# Side-chain swaps in a minibinder against Immunity protein 50

The target is Immunity protein 50 of a polymorphic toxin system from the Rhizobium/Agrobacterium group.

Target sequence, possibly a single domain: MKAVAEKLVWTDADFADMGWHDAQLYSISFPDDNHQIRLDIDYIFNWHWQNNHCLGWDVAPCDIIFQSVSDLRIDIDMRNNFPLCINDIRRSNKRATGTFTSWDYAVELDLGVIKFVATGYTQTLRQQPIFSNSQSLTHR

Starting binder sequence: MLLPLEFLIKLEGRPEEILRAEVDVDLSRDQDAAIVFSERGDPIMIRRRLRPERDESGRVVAVLLRIKVFPPDPARGRPSGPLAERYERLPLNN

In silico complex, binder last:
Amino acid sequence: MKAVAEKLVWTDADFADMGWHDAQLYSISFPDDNHQIRLDIDYIFNWHWQNNHCLGWDVAPCDIIFQSVSDLRIDIDMRNNFPLCINDIRRSNKRATGTFTSWDYAVELDLGVIKFVATGYTQTLRQQPIFSNSQSLTHR
Amino acid sequence: MLLPLEFLIKLEGRPEEILRAEVDVDLSRDQDAAIVFSERGDPIMIRRRLRPERDESGRVVAVLLRIKVFPPDPARGRPSGPLAERYERLPLNN
């Protein structure tokens, strides 16, 4: 069980410590400042193992908002009738331009990818993680 | 029911190999994860998700199965994405 006062926001500085595999993706949106992408996800904070079997997960709804987005391409194929999940988020090709640093980001999904350039992101916790026998929250 | 499956996997620092595993197809649990061991003794995480496929009357006619195979989490650094992914459709008889 994990019921600890945790930080509420993660950023691109935390990238090396963040793992998005199997996070269910509920929506993709493009907030008003013209160059942001918002992903609504169920982020998995912990896996509860017993005798090589997972009994459940600590899961919370999170928003990831990427900043200063350009070169956006979305290529998604939802032929399998499963909820869309993130396999990984990767970044590469670090660039410095004046006072900004940017990366090529790829949000890899089950059958698809979202690619773009961004200067960073914030991931915000909407509520404390709860234990669930599902990797996704059922009352959303 | 146990479904025998083979996955072609490539662990860093290892030659490509076949992982043989049995996946539990139990509709009472729509999500499951387990650790199995390769022939070389490496721990491999198998995760599976089930969904019933229903006809117009609501009768279950098949089980849809998504399986992902992951390397072990590293001692340091980011967890990796999947090594392999498999989709199956298991029609139900009667």

All structures and binding effects described here are computed predictions; none has been measured.

## 1. What does P72F do?

Binder Pro72 has no steady contact with the target. With phenylalanine there, the variant scores above the start and becomes the running best. The new ring lies against target Trp49, while binder Gly77 gains a backbone hydrogen bond to that residue and binder Arg78 and Pro79 meet target Trp47. Covering these tryptophans probably outweighs the hydrogen bonds lost to target His53 and Gln24.

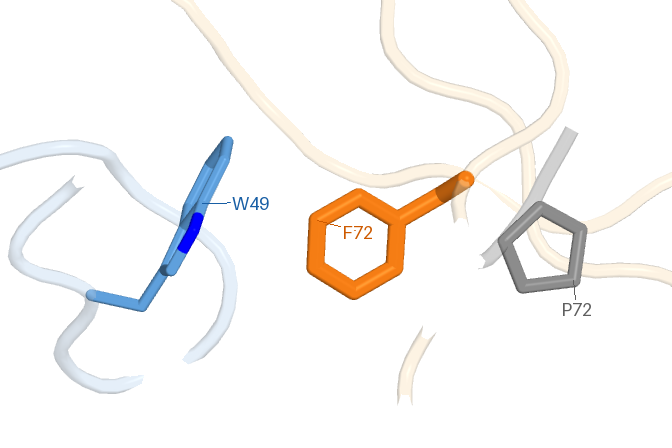
P72F beside target Trp49, with the old side chain gray, the new one orange and the target blue. Dashes in these pictures mark polar contacts in a single prediction; a bond that most other predictions lack is treated as absent in the text.

## 2. How does L65F fare?

Binder Leu65 only grazes target Phe82. The variant ranks about level with the running best and is set aside. Phenylalanine makes equally little contact, so its extra bulk seems to go unused.

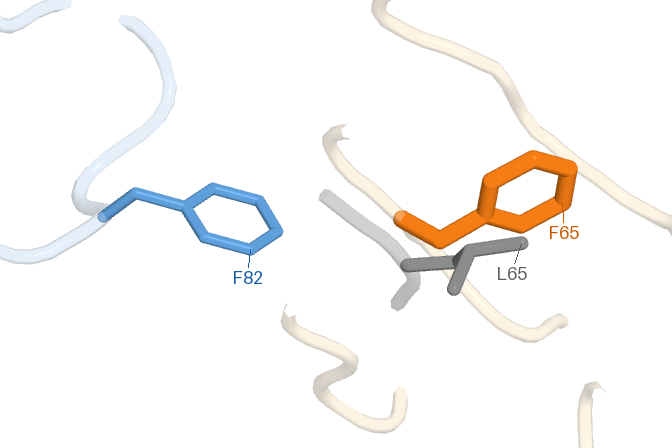
L65F near target Phe82.

## 3. What follows from R47S?

Binder Arg47 forms a salt bridge with target Asp22. The swap is predicted to improve binding and is carried forward. Serine hydrogen-bonds to the same aspartate, and binder Asp32 and Arg49 regain their hydrogen bonds to target His53 and Gln24, respectively. A small polar group may satisfy the aspartate while leaving neighbouring side chains more room.

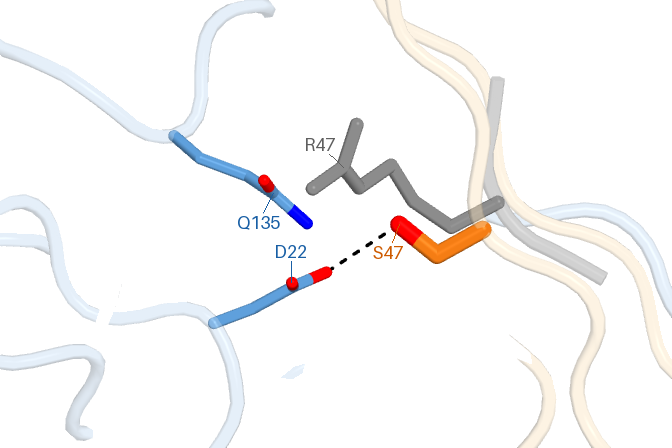
R47S with target Asp22 and Gln135.

## 4. Where does Q31S rank?

Binder Gln31 rests against target Ser134 and Gln135, hydrogen-bonding to the former and to the backbone of the latter. The variant scores about the same, so Gln31 stays. Serine loses the bond to target Ser134 but touches target Trp57. Binder Asp30 now bonds to Ser134 instead, which may compensate.

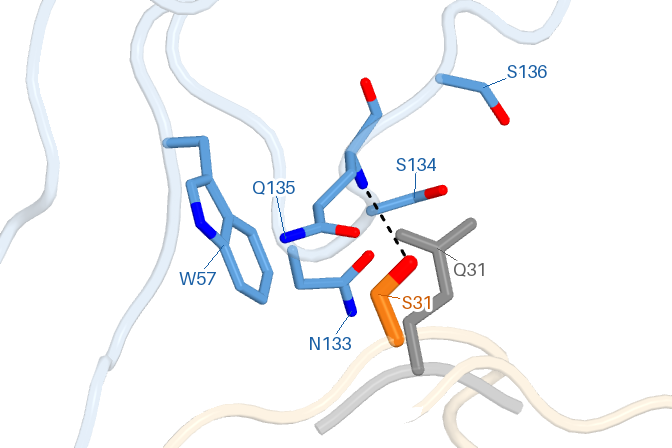
Q31S with target Trp57, Ser134 and Gln135.

## 5. What is the effect of E85I?

Binder Glu85 hydrogen-bonds to target Asn87 and lies against target Asp110, another negative charge. Predicted binding is essentially unchanged, and the swap is not kept. Isoleucine still touches the aspartate; relief from repulsion may offset the lost hydrogen bond.

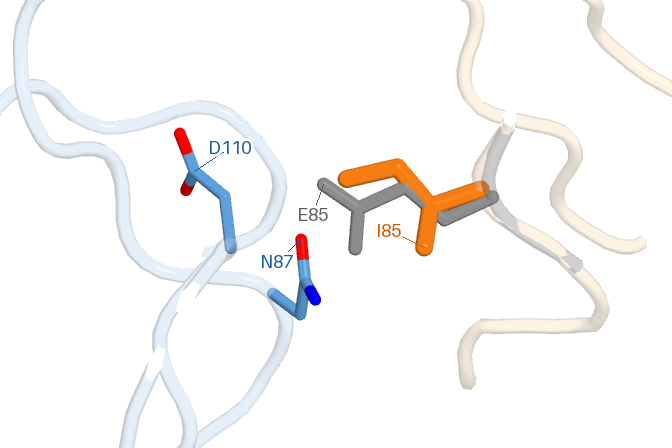
E85I beside target Asn87 and Asp110.

## 6. How does K68Y compare?

Binder Lys68 makes salt bridges with target Asp22 and Asp110 and a hydrogen bond to target Asn87. The variant ranks lower than the running best and is dropped. Tyrosine rests against Asp110 without those polar links, and binder Arg49 and Arg66 lose contacts with target Pro83. The cost could come from the missing charge, the bulky ring or both.

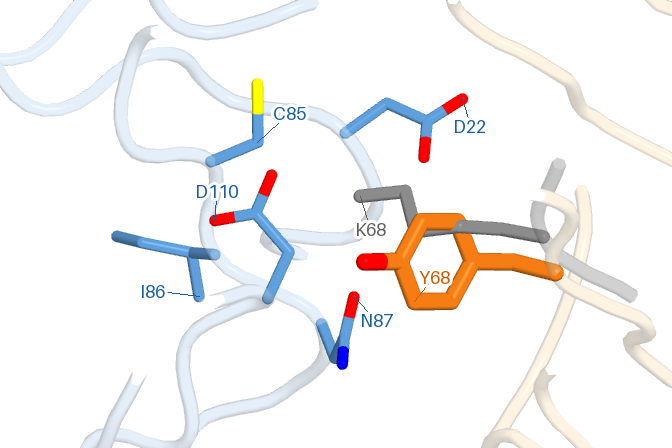
K68Y among target Asp22, Asn87 and Asp110.

## 7. What happens with A34V?

Binder Ala34 just brushes target Trp49, Asn52 and His53. The ranking hardly moves, and the running best stands. Valine makes fuller contact with His53, but binder Arg78 loses hydrogen bonds to the target backbone at Gly19 and Ile44, perhaps cancelling any gain.

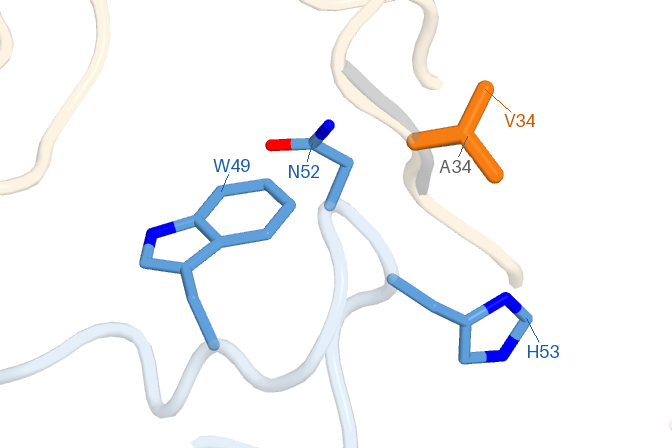
A34V near target Trp49, Asn52 and His53.

## 8. What does K68I do?

This swap also replaces binder Lys68, the partner of target Asp22, Asn87 and Asp110. The variant scores about level with the running best, which keeps its lysine. Isoleucine sits against Asn87 with no salt bridges, while binder Arg49 shifts to new partners. The charge thus appears dispensable, suggesting that tyrosine's size or shape contributes to its penalty.

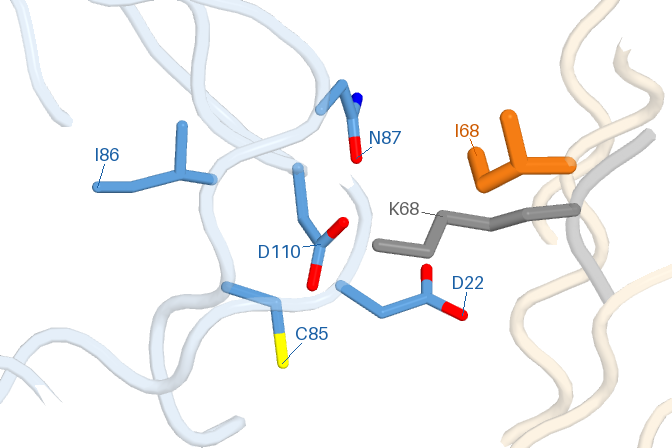
K68I among target Asp22, Asn87 and Asp110.

## 9. Where does L65V rank?

Binder Leu65, at the edge of contact with target Phe82, is shortened to valine. The variant ranks much the same and is not adopted. Valine's contact is just as faint, so this position probably contributes little to recognition.

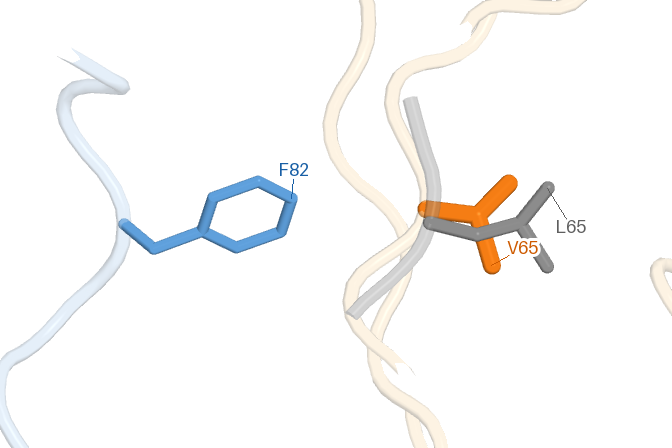
L65V near target Phe82.

## 10. How does F72E fare?

Binder Phe72 lies against target Trp49. With glutamate there, the design is less likely to bind, by the model, so Phe72 stays. Glutamate finds no steady partner, and binder Gly77 and Arg78 lose hydrogen bonds to the target. Like the original proline, it fails to cover Trp49, which supports a role for the aromatic ring.

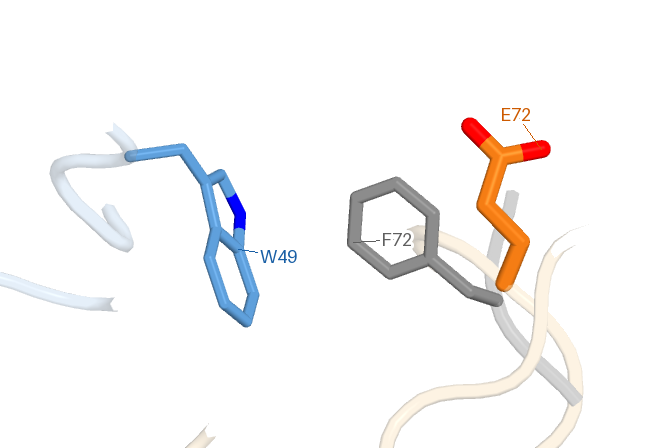
F72E beside target Trp49.

## 11. What follows from L64A?

Binder Leu64 touches target Phe82. The variant is comparable by the score, and leucine is retained. Alanine still reaches the ring, so a short side chain apparently suffices.

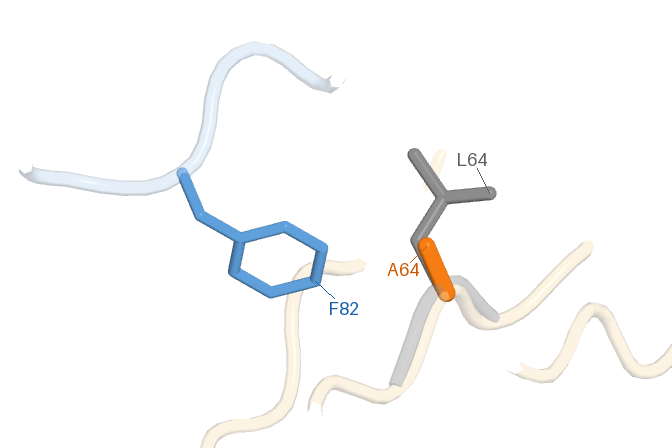
L64A beside target Phe82.

## 12. What is the effect of G77W?

Binder Gly77 hydrogen-bonds through its backbone to target Trp49. The variant scores far below the running best and is discarded. That bond disappears, and the new tryptophan merely skims target Asp17. Binder Arg78 also loses contacts with target Gly19 and Trp47. Glycine, having no side chain, probably permits a close approach or backbone shape that tryptophan prevents.

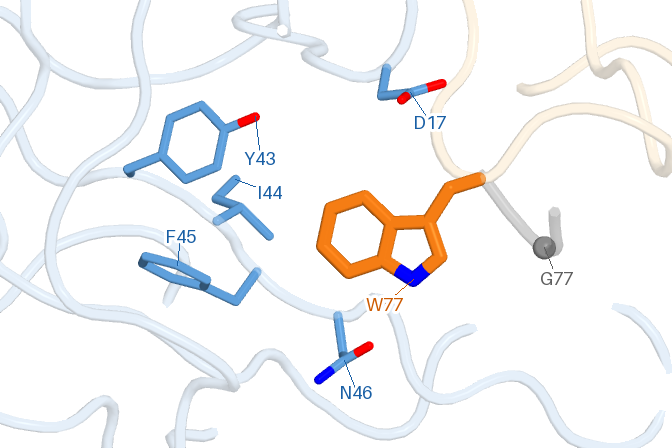
G77W near target Asp17 and Tyr43 through Asn46, with the old binder laid onto the new pose.

## 13. How does A34Y compare?

Binder Ala34 makes only glancing contact with target Trp49, Asn52 and His53. Predicted binding stays about the same, and alanine remains. Tyrosine leans on His53 as valine does, while binder Ala33 loses contact with target Trp49. Extra packing on this histidine seems to bring no net benefit.

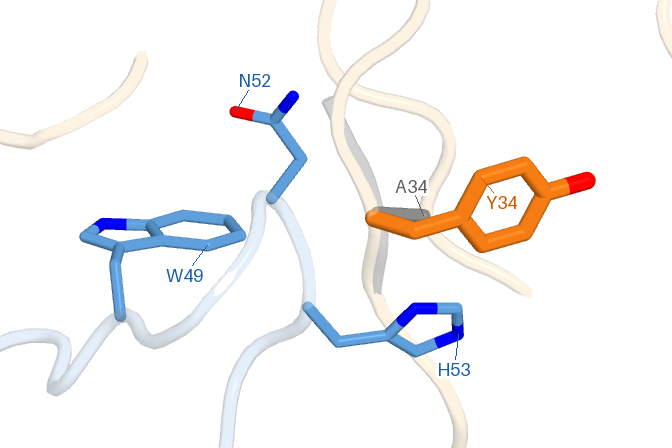
A34Y near target Trp49, Asn52 and His53.

## 14. What happens with D32T?

Binder Asp32 hydrogen-bonds to target His53. The variant roughly ties with the running best and is not kept. Threonine has no lasting target contact, suggesting that this bond is worth little.

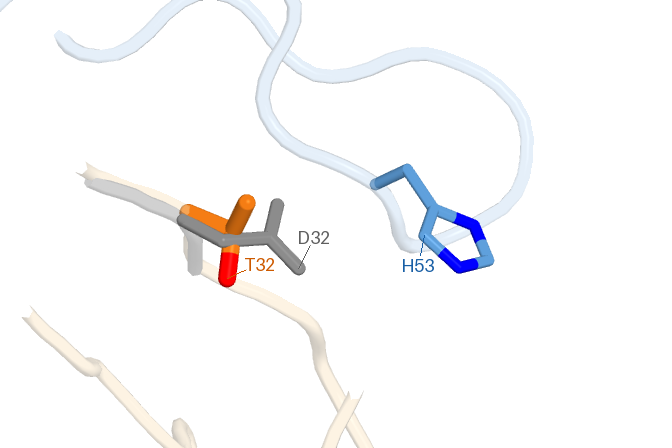
D32T near target His53.

## 15. Where does P82F rank?

Binder Pro82, in a loop, rests against target Asn87 and Asp88. The variant ranks higher and becomes the running best. The new phenylalanine keeps only the Asn87 contact. Hydrogen bonds appear from the backbone of binder Gly81 to target His21, and from binder Lys68 and Glu85 to the target backbone at Cys85 and Leu111, respectively. Lys68 loses its salt bridge to target Asp22. The benefit may come from these surroundings settling differently.

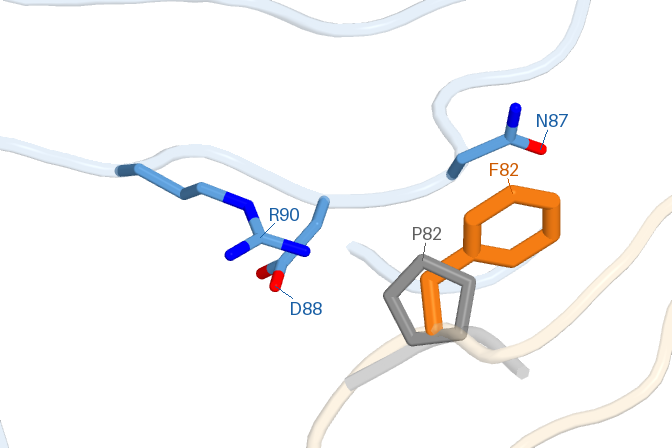
P82F with target Asn87, Asp88 and Arg90.

## 16. What does L50V do?

Binder Leu50 scarcely reaches target Phe82. The variant scores about the same, leaving the running best in place. Valine's contact is equally marginal, which likely explains the indifference.

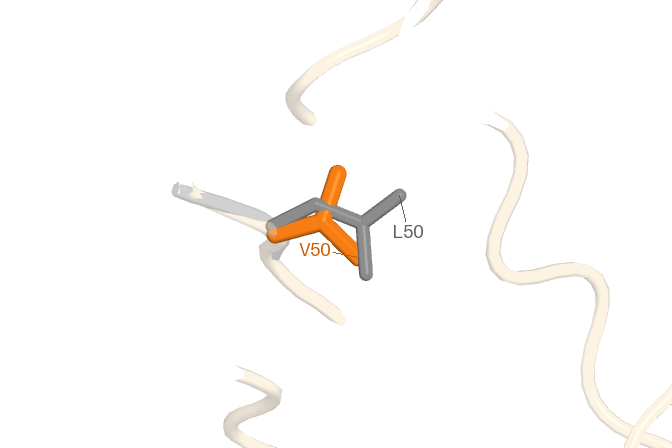
L50V, with no target residue close enough to be drawn.

## 17. How does G77I fare?

Isoleucine replaces binder Gly77, whose backbone bonds to target Trp49. The swap is predicted to impair binding and is dropped. Isoleucine loses that bond and only grazes target Phe45, Asn46 and Trp47. Binder Arg78 gains a salt bridge to target Glu6 but releases the target backbone at Gly19 and Ile44. As with tryptophan, added bulk appears to displace this stretch.

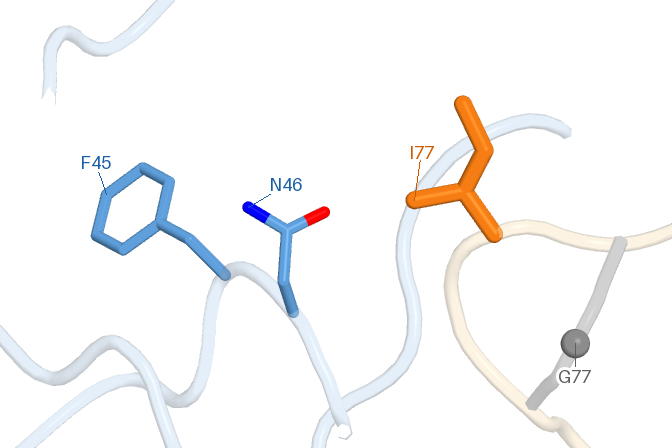
G77I near target Phe45 and Asn46, with the old binder laid onto the new pose.

## 18. What follows from E85Q?

Binder Glu85 now sits near target Asp110 and touches target Leu111, hydrogen-bonding to its backbone. The variant ranks about level and is not adopted. Neutral glutamine bonds to target Asn87 and the Asp110 backbone, while binder Lys68 moves its salt bridge from target Asp110 to Asp22. These exchanges seem to balance.

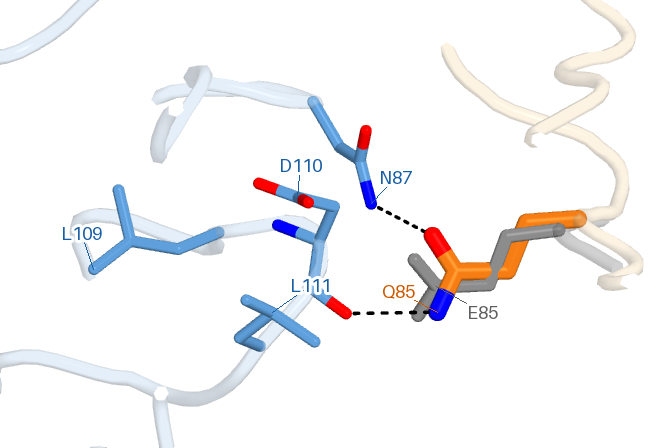
E85Q with target Asn87, Leu109, Asp110 and Leu111.

## The overall best design

The best design carries P72F, R47S and P82F. It ranks far higher than the start, and its interface is predicted with confidence.

Final binder sequence: MLLPLEFLIKLEGRPEEILRAEVDVDLSRDQDAAIVFSERGDPIMISRRLRPERDESGRVVAVLLRIKVFPFDPARGRPSGFLAERYERLPLNN

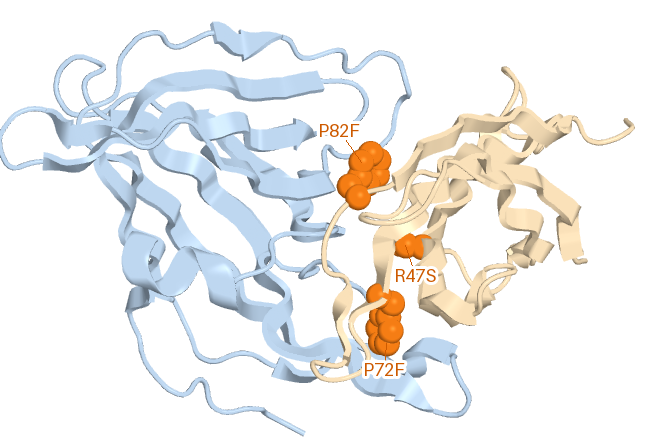
The final complex, with the target pale blue, the binder pale orange and side chains that differ from the start as orange spheres.

## What this target wants from a binder

The predictions favor covering target Trp47 and Trp49 with nonpolar side chains, here binder Ile35, Met45, Phe72 and Pro79. Of these, only position 72 is varied, and phenylalanine ranks above both proline and glutamate. They also favor glycine at binder position 77, a small hydrogen-bonding serine at 47 facing target Asp22, and phenylalanine over proline at 82 beside target Asn87.

The modelled interface also includes backbone pairing of binder Ala33 and Ile35 with target Cys54 and Asn52, hydrogen bonds from binder Arg78 to the target backbone, and binder Arg49, Arg51, Arg66 and Tyr87 around target Phe82. No swap tests these positions directly.

The swaps tried at binder positions 31, 32, 34, 50, 64, 65 and 85 make little predicted difference, and position 68 accepts lysine or isoleucine. The predictions disfavor tyrosine at 68, glutamate at 72 and bulk at 77, especially tryptophan.